Designing an antibody Fv against Providencia CcdB

How can a binder cover exposed hydrophobic side chains while accommodating the charged groups and bare backbone beside them? That is the problem posed by this site on CcdB, the toxin of a type II toxin-antitoxin system from Providencia. All structures and effects on binding here are computed rather than measured, and may be mistaken.

Target sequence: MQFIVYEYKRASHYKMFVDVQSDIVDTPGRRMVIPLIESHKLSEKVSHSLFPVVNINGNDYRVMTTELTSVAETVMGDISADIIADTDSIKNAINLMFWGV

Starting design: VH: EVQLQESGPSLVKPSQTLSLTCSVTGDSILRGEWSWIRKFPGNKLEYMGYIGAGGGKNYHPSLKSRISITRDTSKNQYYLQLNSVTTEDTATYYCARLRGGYWGQGTSVTVSS VL: DIVLTQSPATLSVTPGDSVSLSCRASQSIRGLIHWYQQKSHESPRLLIKYAHLLHSGIPSRFSGSGSGTDFTLSINSVETEDFGMYFCQQEGRFPYTFGGGTKLEIK

This is the structural model for those sequences.
């Protein structure tokens, strides 16, 4: 589901990812996602427009927009959060990445 | 805080169109997904469909031929139209925000001659 | 459509008892399940979202668990205000669906 944060079911260098695929778009067995990294692992000088900050369970994460990828639904683990409140910042980051606007 | 309120007729004749309005306050209907859900006599709930933030729509397949969900963003309202109603469409109708957290109070609609 | 089977249909208990309500999905819904309470002539009240996340303002005696197809709502020490209908709802695959409900009633 779009803007739901999942844990990886298997070992990954990212702990979590956010589903960014529209719920109207049906791609059986796969979802388009962006991995999340703890905010302290990136310099504050790294673009917040391209790599937005989101708060998950009291901790800040960066949306690693340039790491957007497709994953199998079988690797989508437990749900950690719903970040629908961050829709505009995430959409703006994706638009910046693809269209420069 | 987000609030939803249904309005419309409580009685509709068979073969007519049921038209309901959901008035939304506390957030813009340009954000999130906005749903119509109905509860039949006997406590069965049916998710009828939704309109998404971008105006895209998803309808229950059993209703697809006679349902329409639309919006007026200037009024912050969205609408249900259900064509060709029968007595089987008698239910309490709810507007709700997708993700399950915000529901209207519900409006009872009876389809009868 | 994904069928949600709730069991038992009716659960009769004394206040202070601890109870578990079951919801089984006909296929995996990736934890995209919610639990609602509904009392007569009221709108559904969200208790648990996404299988295990307690909704704001809901007492901590409510908890949710499960994954894949098998989900549980638990009420630790039932209070008199907890009696009513309980529904699960899935948002894993459209059309979204509801379970048939479990009635929690006083013994």
């Amino acid at each position: 589901m779009q803007f739901i944060v999942y844990e990886y079911k298997r070992a990954s260098h990212y702990k979590m990812f956010v589903d960014v695929q529209s719920d109207i778009v049906d791609t059986p067995g796969r979802r388009m996602v962006i991995p999340l990294i703890e905010s302290h692992k990136l310099s504050e000088k790294v673009s917040h427009s391209l790599f937005p900050v989101v708060n998950i369970n009291g901790n800040d994460y960066r949306v690693m927009t340039t790491e957007l990828t497709s994953v199998a639904e079988t690797v989508m683990g437990d749900i950690s959060a719903d970040i629908i409140a961050d829709t505009d910042s995430i959409k703006n980051a994706i638009n910046l990445m693809f269209w420069g606007v | 805080e987000v609030q939803l309120q249904e309005s419309g007729p409580s009685l509709v004749k068979p073969s007519q169109t049921l038209s309901l309005t959901c008035s939304v306050t506390g957030d813009s209907i340009l954000r999130g997904e906005w749903s119509w859900i109905r509860k039949f006599p006997g406590n069965k709930l049916e998710y009828m469909g939704y309109i998404g933030a971008g105006g895209g729509k998803n309808y229950h397949p059993s209703l697809k031929s006679r349902i329409s969900i639309t919006r007026d963003t200037s009024k912050n309202q969205y609408y249900l139209q259900l064509n060709s109603v029968t007595t089987e469409d008698t239910a309490t109708y709810y507007c709700a925000r997708l993700r399950g957290g915000y529901w209207g109070q519900g409006t009872s609609v009876t389809v009868s001659s | 459509d994904i069928v949600l089977t709730q069991s038992p249909a009716t659960l009769s208990v004394t206040p202070g008892d601890s109870v578990s309500l079951s919801c089984r999905a006909s296929q995996s819904i990736r934890g995209l399940i919610h639990w609602y309470q509904q009392k007569s002539h009221e709108s559904p009240r969200l208790l648990i979202k996404y299988a295990h996340l307690l909704h704001s303002g809901i007492p901590s005696r409510f908890s949710g668990s499960g994954s894949g197809t098998d989900f549980t709502l638990s009420i630790n020490s039932v209070e008199t205000e907890d009696f009513g209908m309980y529904f699960c709802q899935q948002e894993g695959r459209f059309p979204y669906t509801f379970g048939g409900g479990t009635k929690l009633e006083i013994k």

The binder's heavy and light chains carry the prefixes H: and L:, and unprefixed residues belong to the target. Numbering is sequential along each chain. The incumbent is the best design so far.

1. What does H:G56Y/L:L32F do, given that the glycine only grazes I24 and the leucine rests on M1 and I79? It is predicted to improve binding and becomes the incumbent. H:Y56 lies against I24, and L:F32 adds Y6 to the leucine's partners. Elsewhere, L:L53 reaches S80 and A81, while H:Y50 leaves I24 and L:R30 loses its salt bridge to E73. The larger rings probably cover enough nonpolar surface to outweigh those losses.

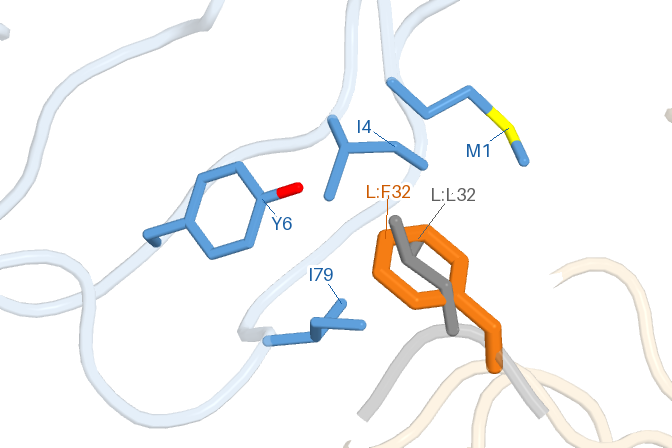
L:L32F beside M1, I4, Y6 and I79, with the old side chain gray, the new one orange and target residues blue. Dashes in these pictures mark polar contacts in a single prediction; the discussion ignores those that don't recur across predictions.

2. H:A53 has no steady partner, L:G31 brushes I79, and L:H52 hydrogen-bonds to the I79 backbone. How does H:A53D/L:G31Q/L:H52K fare? Computed binding goes up, and all three replacements are kept. H:D53 forms a salt bridge with K91, as does L:K52 with D78. L:Q31 lies along D78 and I79 and hydrogen-bonds to the backbone of G77 and I79. Matched charges and backbone recognition may both contribute.

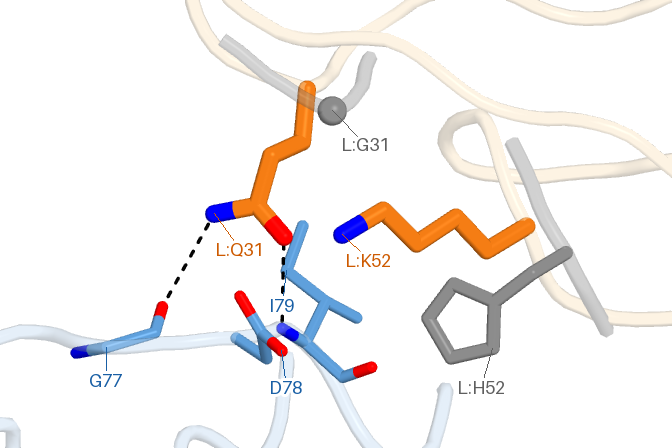
L:G31Q/L:H52K beside G77, D78 and I79.

3. In CDR-H3, H:R99 contacts M1 and I84, hydrogen-bonds to the Q2 backbone and forms a salt bridge with D82. In CDR-L2, L:Y50 covers I4, I79 and D82, hydrogen-bonding to the last. What follows from H:R99Y/L:Y50V? The variant ranks far worse and cannot be placed reliably on the target. A likely cause is that D82 loses both its countercharge and its hydroxyl partner.

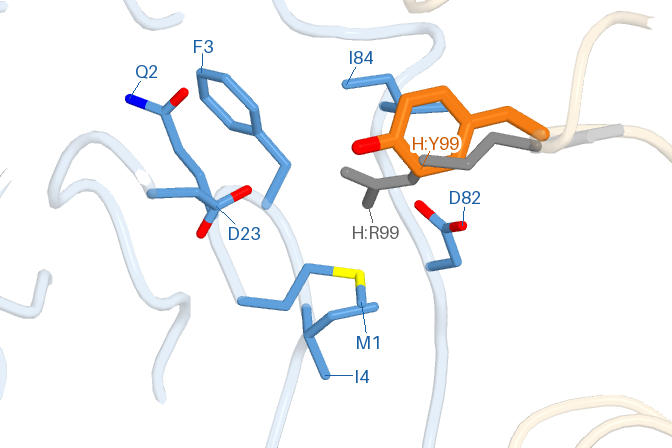
H:R99Y overlaid on the incumbent's pose, near M1, Q2, D82 and I84.

4. What about H:R99F/L:R30H/L:Y50V, which changes the same D82 partners and an arginine that scarcely reaches E73? It is far inferior by the score, and its placement is uncertain. Phenylalanine and valine offer a carboxylate neither charge nor hydrogen bonds, which may explain the drop.

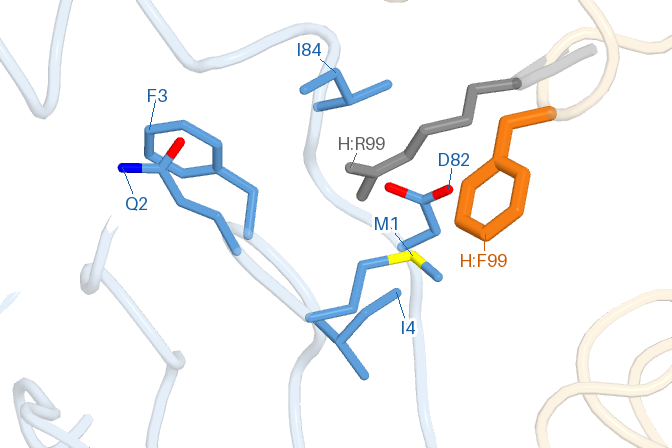
H:R99F overlaid on the incumbent's pose, near M1, Q2, D82 and I84.

5. H:R31 lies against D88 in a salt bridge, while L:L53 touches I79 and S80. What is the effect of H:R31Y/L:L53P? It is predicted to impair binding severely, and no dependable complex emerges. Tyrosine gives up the charge pair and proline could distort CDR-L2, so either may be responsible.

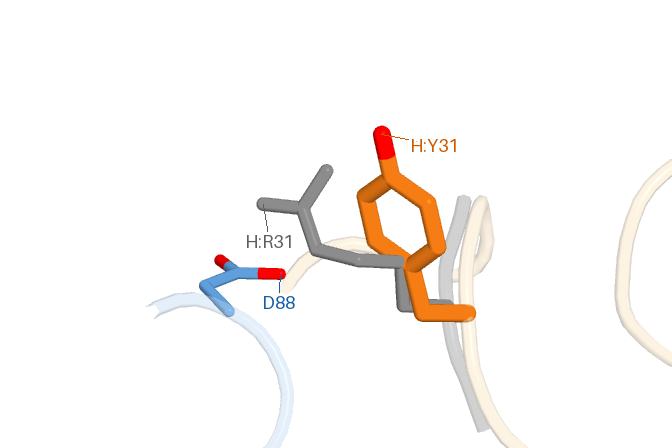
H:R31Y overlaid on the incumbent's pose, near D88.

6. How does H:R31A/H:R99S compare, replacing the arginines paired with D88 and D82? Computed binding goes down sharply, with no trustworthy geometry to inspect. Short, neutral side chains presumably leave these aspartates without countercharges.

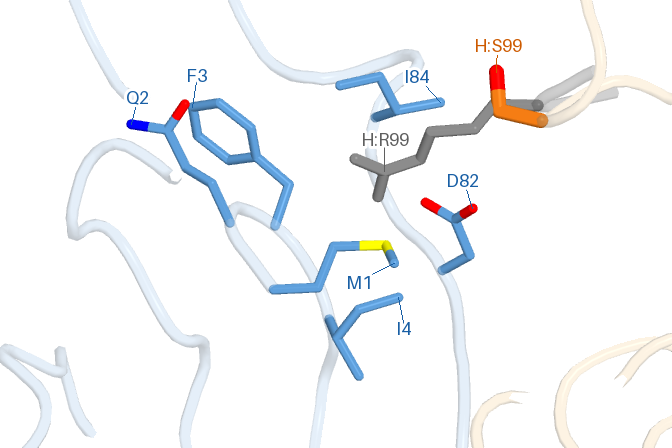
H:R99S overlaid on the incumbent's pose, near M1, Q2, D82 and I84.

7. H:R99Y/L:R30Y/L:L53D changes the arginine at D82, the arginine skirting E73 and the leucine on I79 and S80. Where does it rank? It ranks far worse, and its orientation is unresolved. Removing positive charges while adding a carboxylate probably suits this acidic surface poorly.

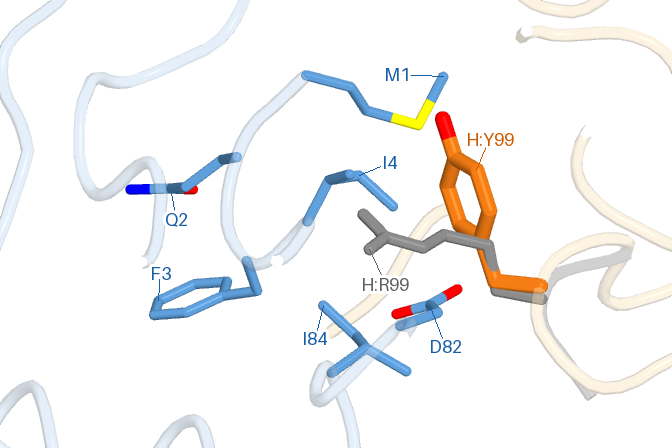
H:R99Y overlaid on the incumbent's pose, near M1, Q2, D82 and I84.

8. With H:Y56 on I24 and L:R30 hardly touching E73, what does H:Y56M/L:R30K do? It is predicted to be harmless but no better, so the incumbent stays. Methionine keeps the I24 contact, lysine pairs with E73, and H:E33 no longer sits near the like-charged D23. Methionine seems an adequate cover for I24, and the new salt bridge may be too peripheral to add much.

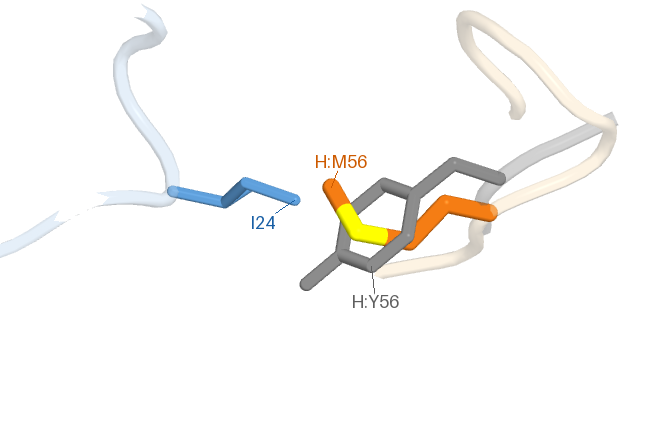
H:Y56M beside I24.

9. H:R31 pairs with D88, and H:E33 sits near the negative D23. What comes of H:R31K/H:E33D? Computed binding is about level, and neither replacement is kept. Lysine preserves the D88 salt bridge, while the shorter aspartate makes no steady contact. This suggests that either positive side chain can serve D88, and that merely withdrawing the acid from D23 gains little.

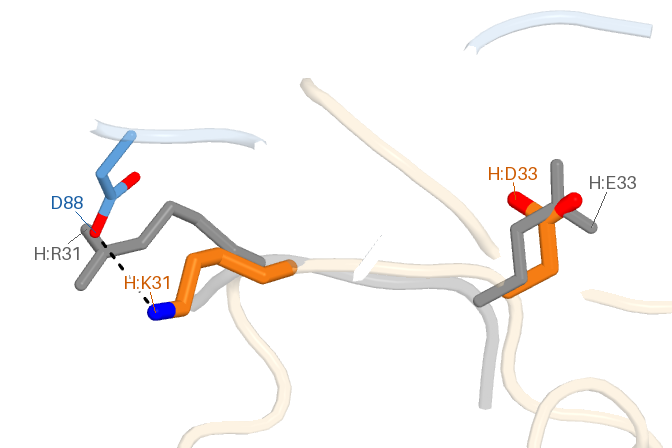
H:R31K/H:E33D, shown with D88.

10. What happens with H:G32N/H:E33Y in CDR-H1, where the glycine has no lasting contact and the glutamate neighbors D23? The pair is predicted to be helpful and is carried forward. Both new residues rest against I84, and H:Y33 hydrogen-bonds to D23. Given trial 9, these added contacts probably matter more than relief of repulsion, though the two replacements cannot be credited separately.

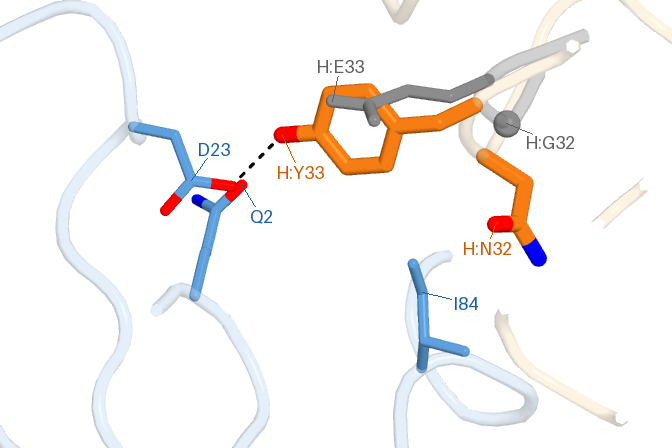
H:G32N/H:E33Y beside Q2, D23 and I84.

11. H:R31 still pairs with D88, and L:F32 covers M1 and I79. How does H:R31Y/L:F32N fare? By the score, it is far inferior. H:Y31 only grazes K91, and L:N32 hardly meets M1 or I79. H:Y33 also loses D23 and I84, and H:R99 loses M1. The missing charge pair and a small polar amide on a hydrophobic patch are both plausible causes.

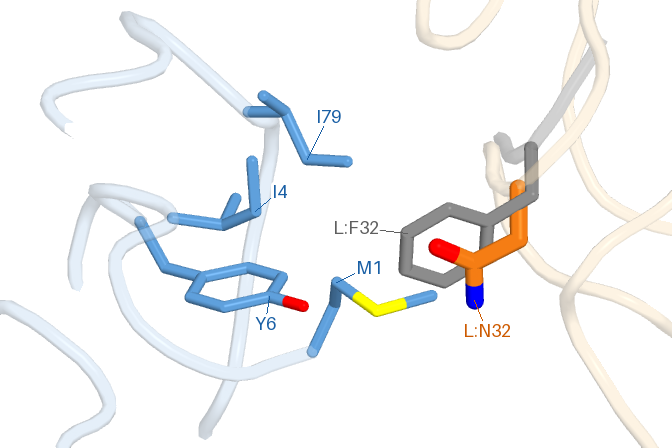
L:F32N beside M1, I4, Y6 and I79.

12. What does H:Y56S/L:Q31I do, when the tyrosine covers I24 and the glutamine bonds to the backbone of G77 and I79? Computed binding goes down steeply. Serine has no steady partner, and isoleucine touches I79 without the hydrogen bonds. Contacts of H:Y33 with D23 and L:F32 with I79 vanish, as does L:Y50's packing against D82. Serine is probably too short, and isoleucine's hydrocarbon cannot imitate an amide.

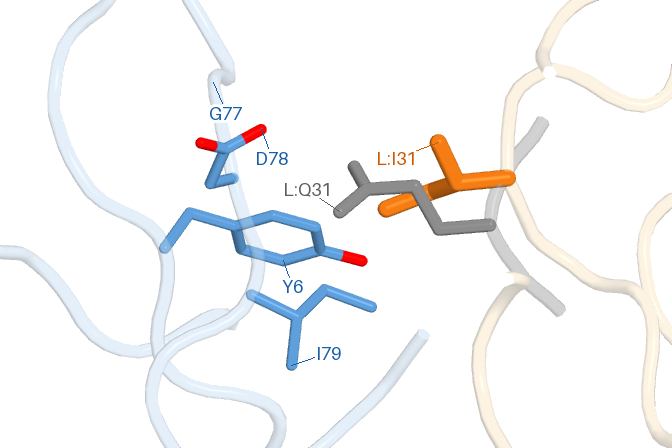
L:Q31I beside Y6, G77, D78 and I79.

13. H:N32 touches I84, H:Y56 covers I24, and H:R99 engages M1, Q2, D82 and I84. What follows from H:N32M/H:Y56I/H:R99P? The design ranks far worse. Methionine reaches I84 and A85, but isoleucine misses I24, proline retains only I84, and H:Y33 loses its bond to D23. Losing the arginine's polar contacts is a likely contributor, as in earlier trials.

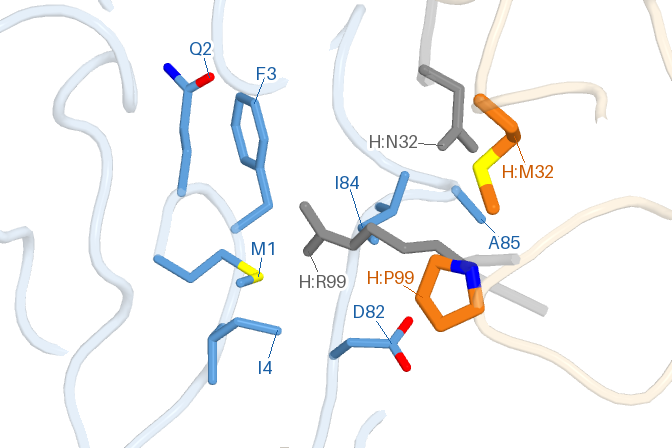
H:N32M/H:R99P beside M1, Q2, D82, I84 and A85.

14. How about H:R99V/L:R30H/L:Q31K, which changes the partner of D82, a marginal neighbor of E73 and the amide at G77 and I79? It is predicted to be very harmful, and no reliable arrangement is found. A lysine near D78 apparently cannot compensate for the side chains removed.

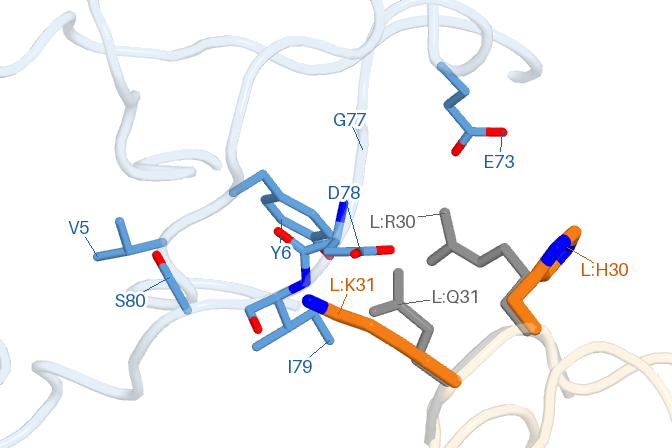
L:R30H/L:Q31K overlaid on the incumbent's pose, near E73, G77, D78 and I79.

15. H:Y56 rests on I24, and L:Q31 lies against D78 while bonding to the flanking backbone. What is the effect of H:Y56F/L:Q31E? It is predicted to impair binding. Phenylalanine keeps I24. Glutamate keeps the I79 backbone bond but loses G77 and brings negative charge beside D78. H:Y33 also leaves D23 and I84, and L:L53 leaves I79. Repulsion seems a likelier cause than the missing hydroxyl.

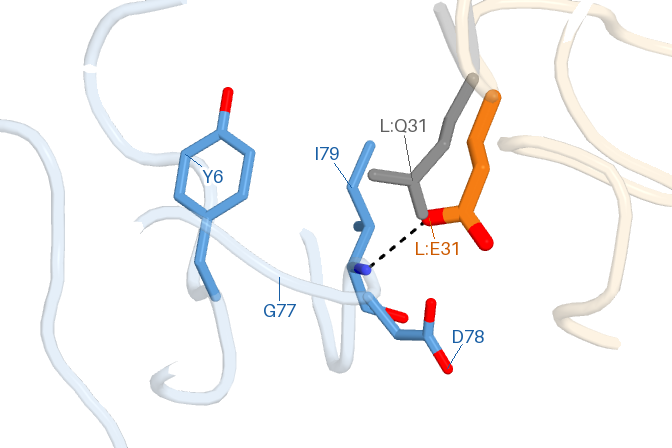
L:Q31E beside Y6, G77, D78 and I79.

16. L:Q31 bonds to G77 and I79, L:F32 covers M1 and I79, and L:K52 pairs with D78. Where does L:Q31Y/L:F32L/L:K52Y rank? It ranks far worse. L:Y31 hydrogen-bonds to D78 and L:Y52 to the I79 backbone, while leucine reaches only M1. H:Y33 switches its bond from D23 to Q2, and L:L53 loses S80. The new bonds apparently do not repay the lost salt bridge, G77 bond and phenylalanine packing.

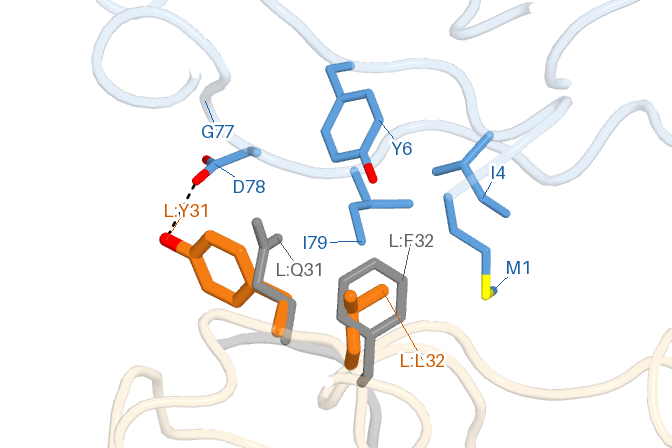
L:Q31Y/L:F32L beside M1, G77, D78 and I79.

17. What does H:Y33D/L:F32L/L:L53R do, given tyrosine on D23 and I84, phenylalanine on M1 and I79, and leucine on I79 and S80? Computed binding goes down greatly, and the complex is too uncertain to reveal why. An acid returning near D23 and reduced hydrophobic cover over I79 could each contribute.

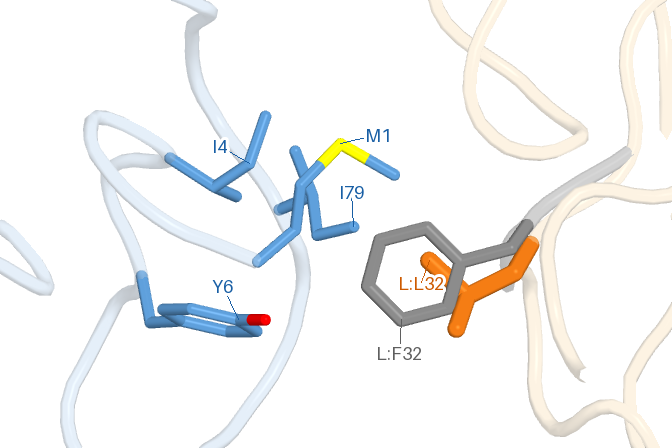
L:F32L overlaid on the incumbent's pose, near M1, I4, Y6 and I79.

The best design is the incumbent from trial 10, carrying H:G32N/H:E33Y/H:A53D/H:G56Y and L:G31Q/L:L32F/L:H52K. It ranks far better than the start, and its interface is predicted with confidence.

Final design: VH: EVQLQESGPSLVKPSQTLSLTCSVTGDSILRNYWSWIRKFPGNKLEYMGYIGDGGYKNYHPSLKSRISITRDTSKNQYYLQLNSVTTEDTATYYCARLRGGYWGQGTSVTVSS VL: DIVLTQSPATLSVTPGDSVSLSCRASQSIRQFIHWYQQKSHESPRLLIKYAKLLHSGIPSRFSGSGSGTDFTLSINSVETEDFGMYFCQQEGRFPYTFGGGTKLEIK

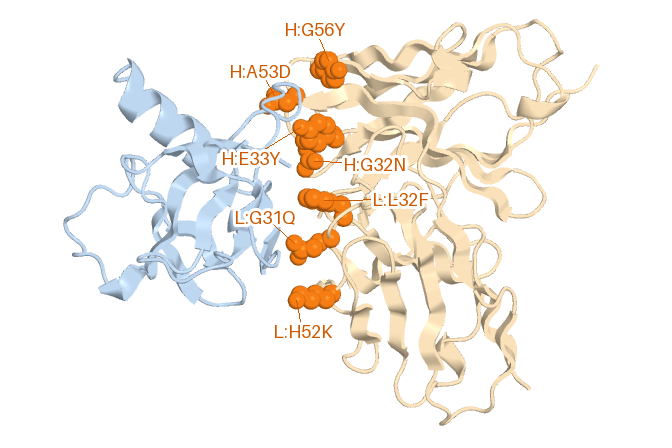
The final complex, with the target pale blue, the binder pale orange and side chains that differ from the start as orange spheres.

The predictions favor a binder that covers M1, I4, I79 and I84 while giving the surrounding aspartates positive or hydrogen-bonding partners. At the center, that means H:R99 and L:Y50 at D82, an aromatic L:F32 on M1 and I79, a nonpolar L:L53 alongside, and the neutral amide of L:Q31 on the backbone of G77 and I79. Around them, the favored choices are H:N32 and H:Y33 on I84, with the tyrosine bonding to D23, and a ring or long hydrophobic side chain at H:56 for I24. Charges are matched by arginine or lysine at H:31 for D88, L:K52 for D78 and H:D53 for K91.

The predictions disfavor acids beside D23 or D78, small polar residues over hydrophobic patches, and loss of the positive partners of D82 and D88. Every trial changed several residues, so each preference for a single position remains an inference.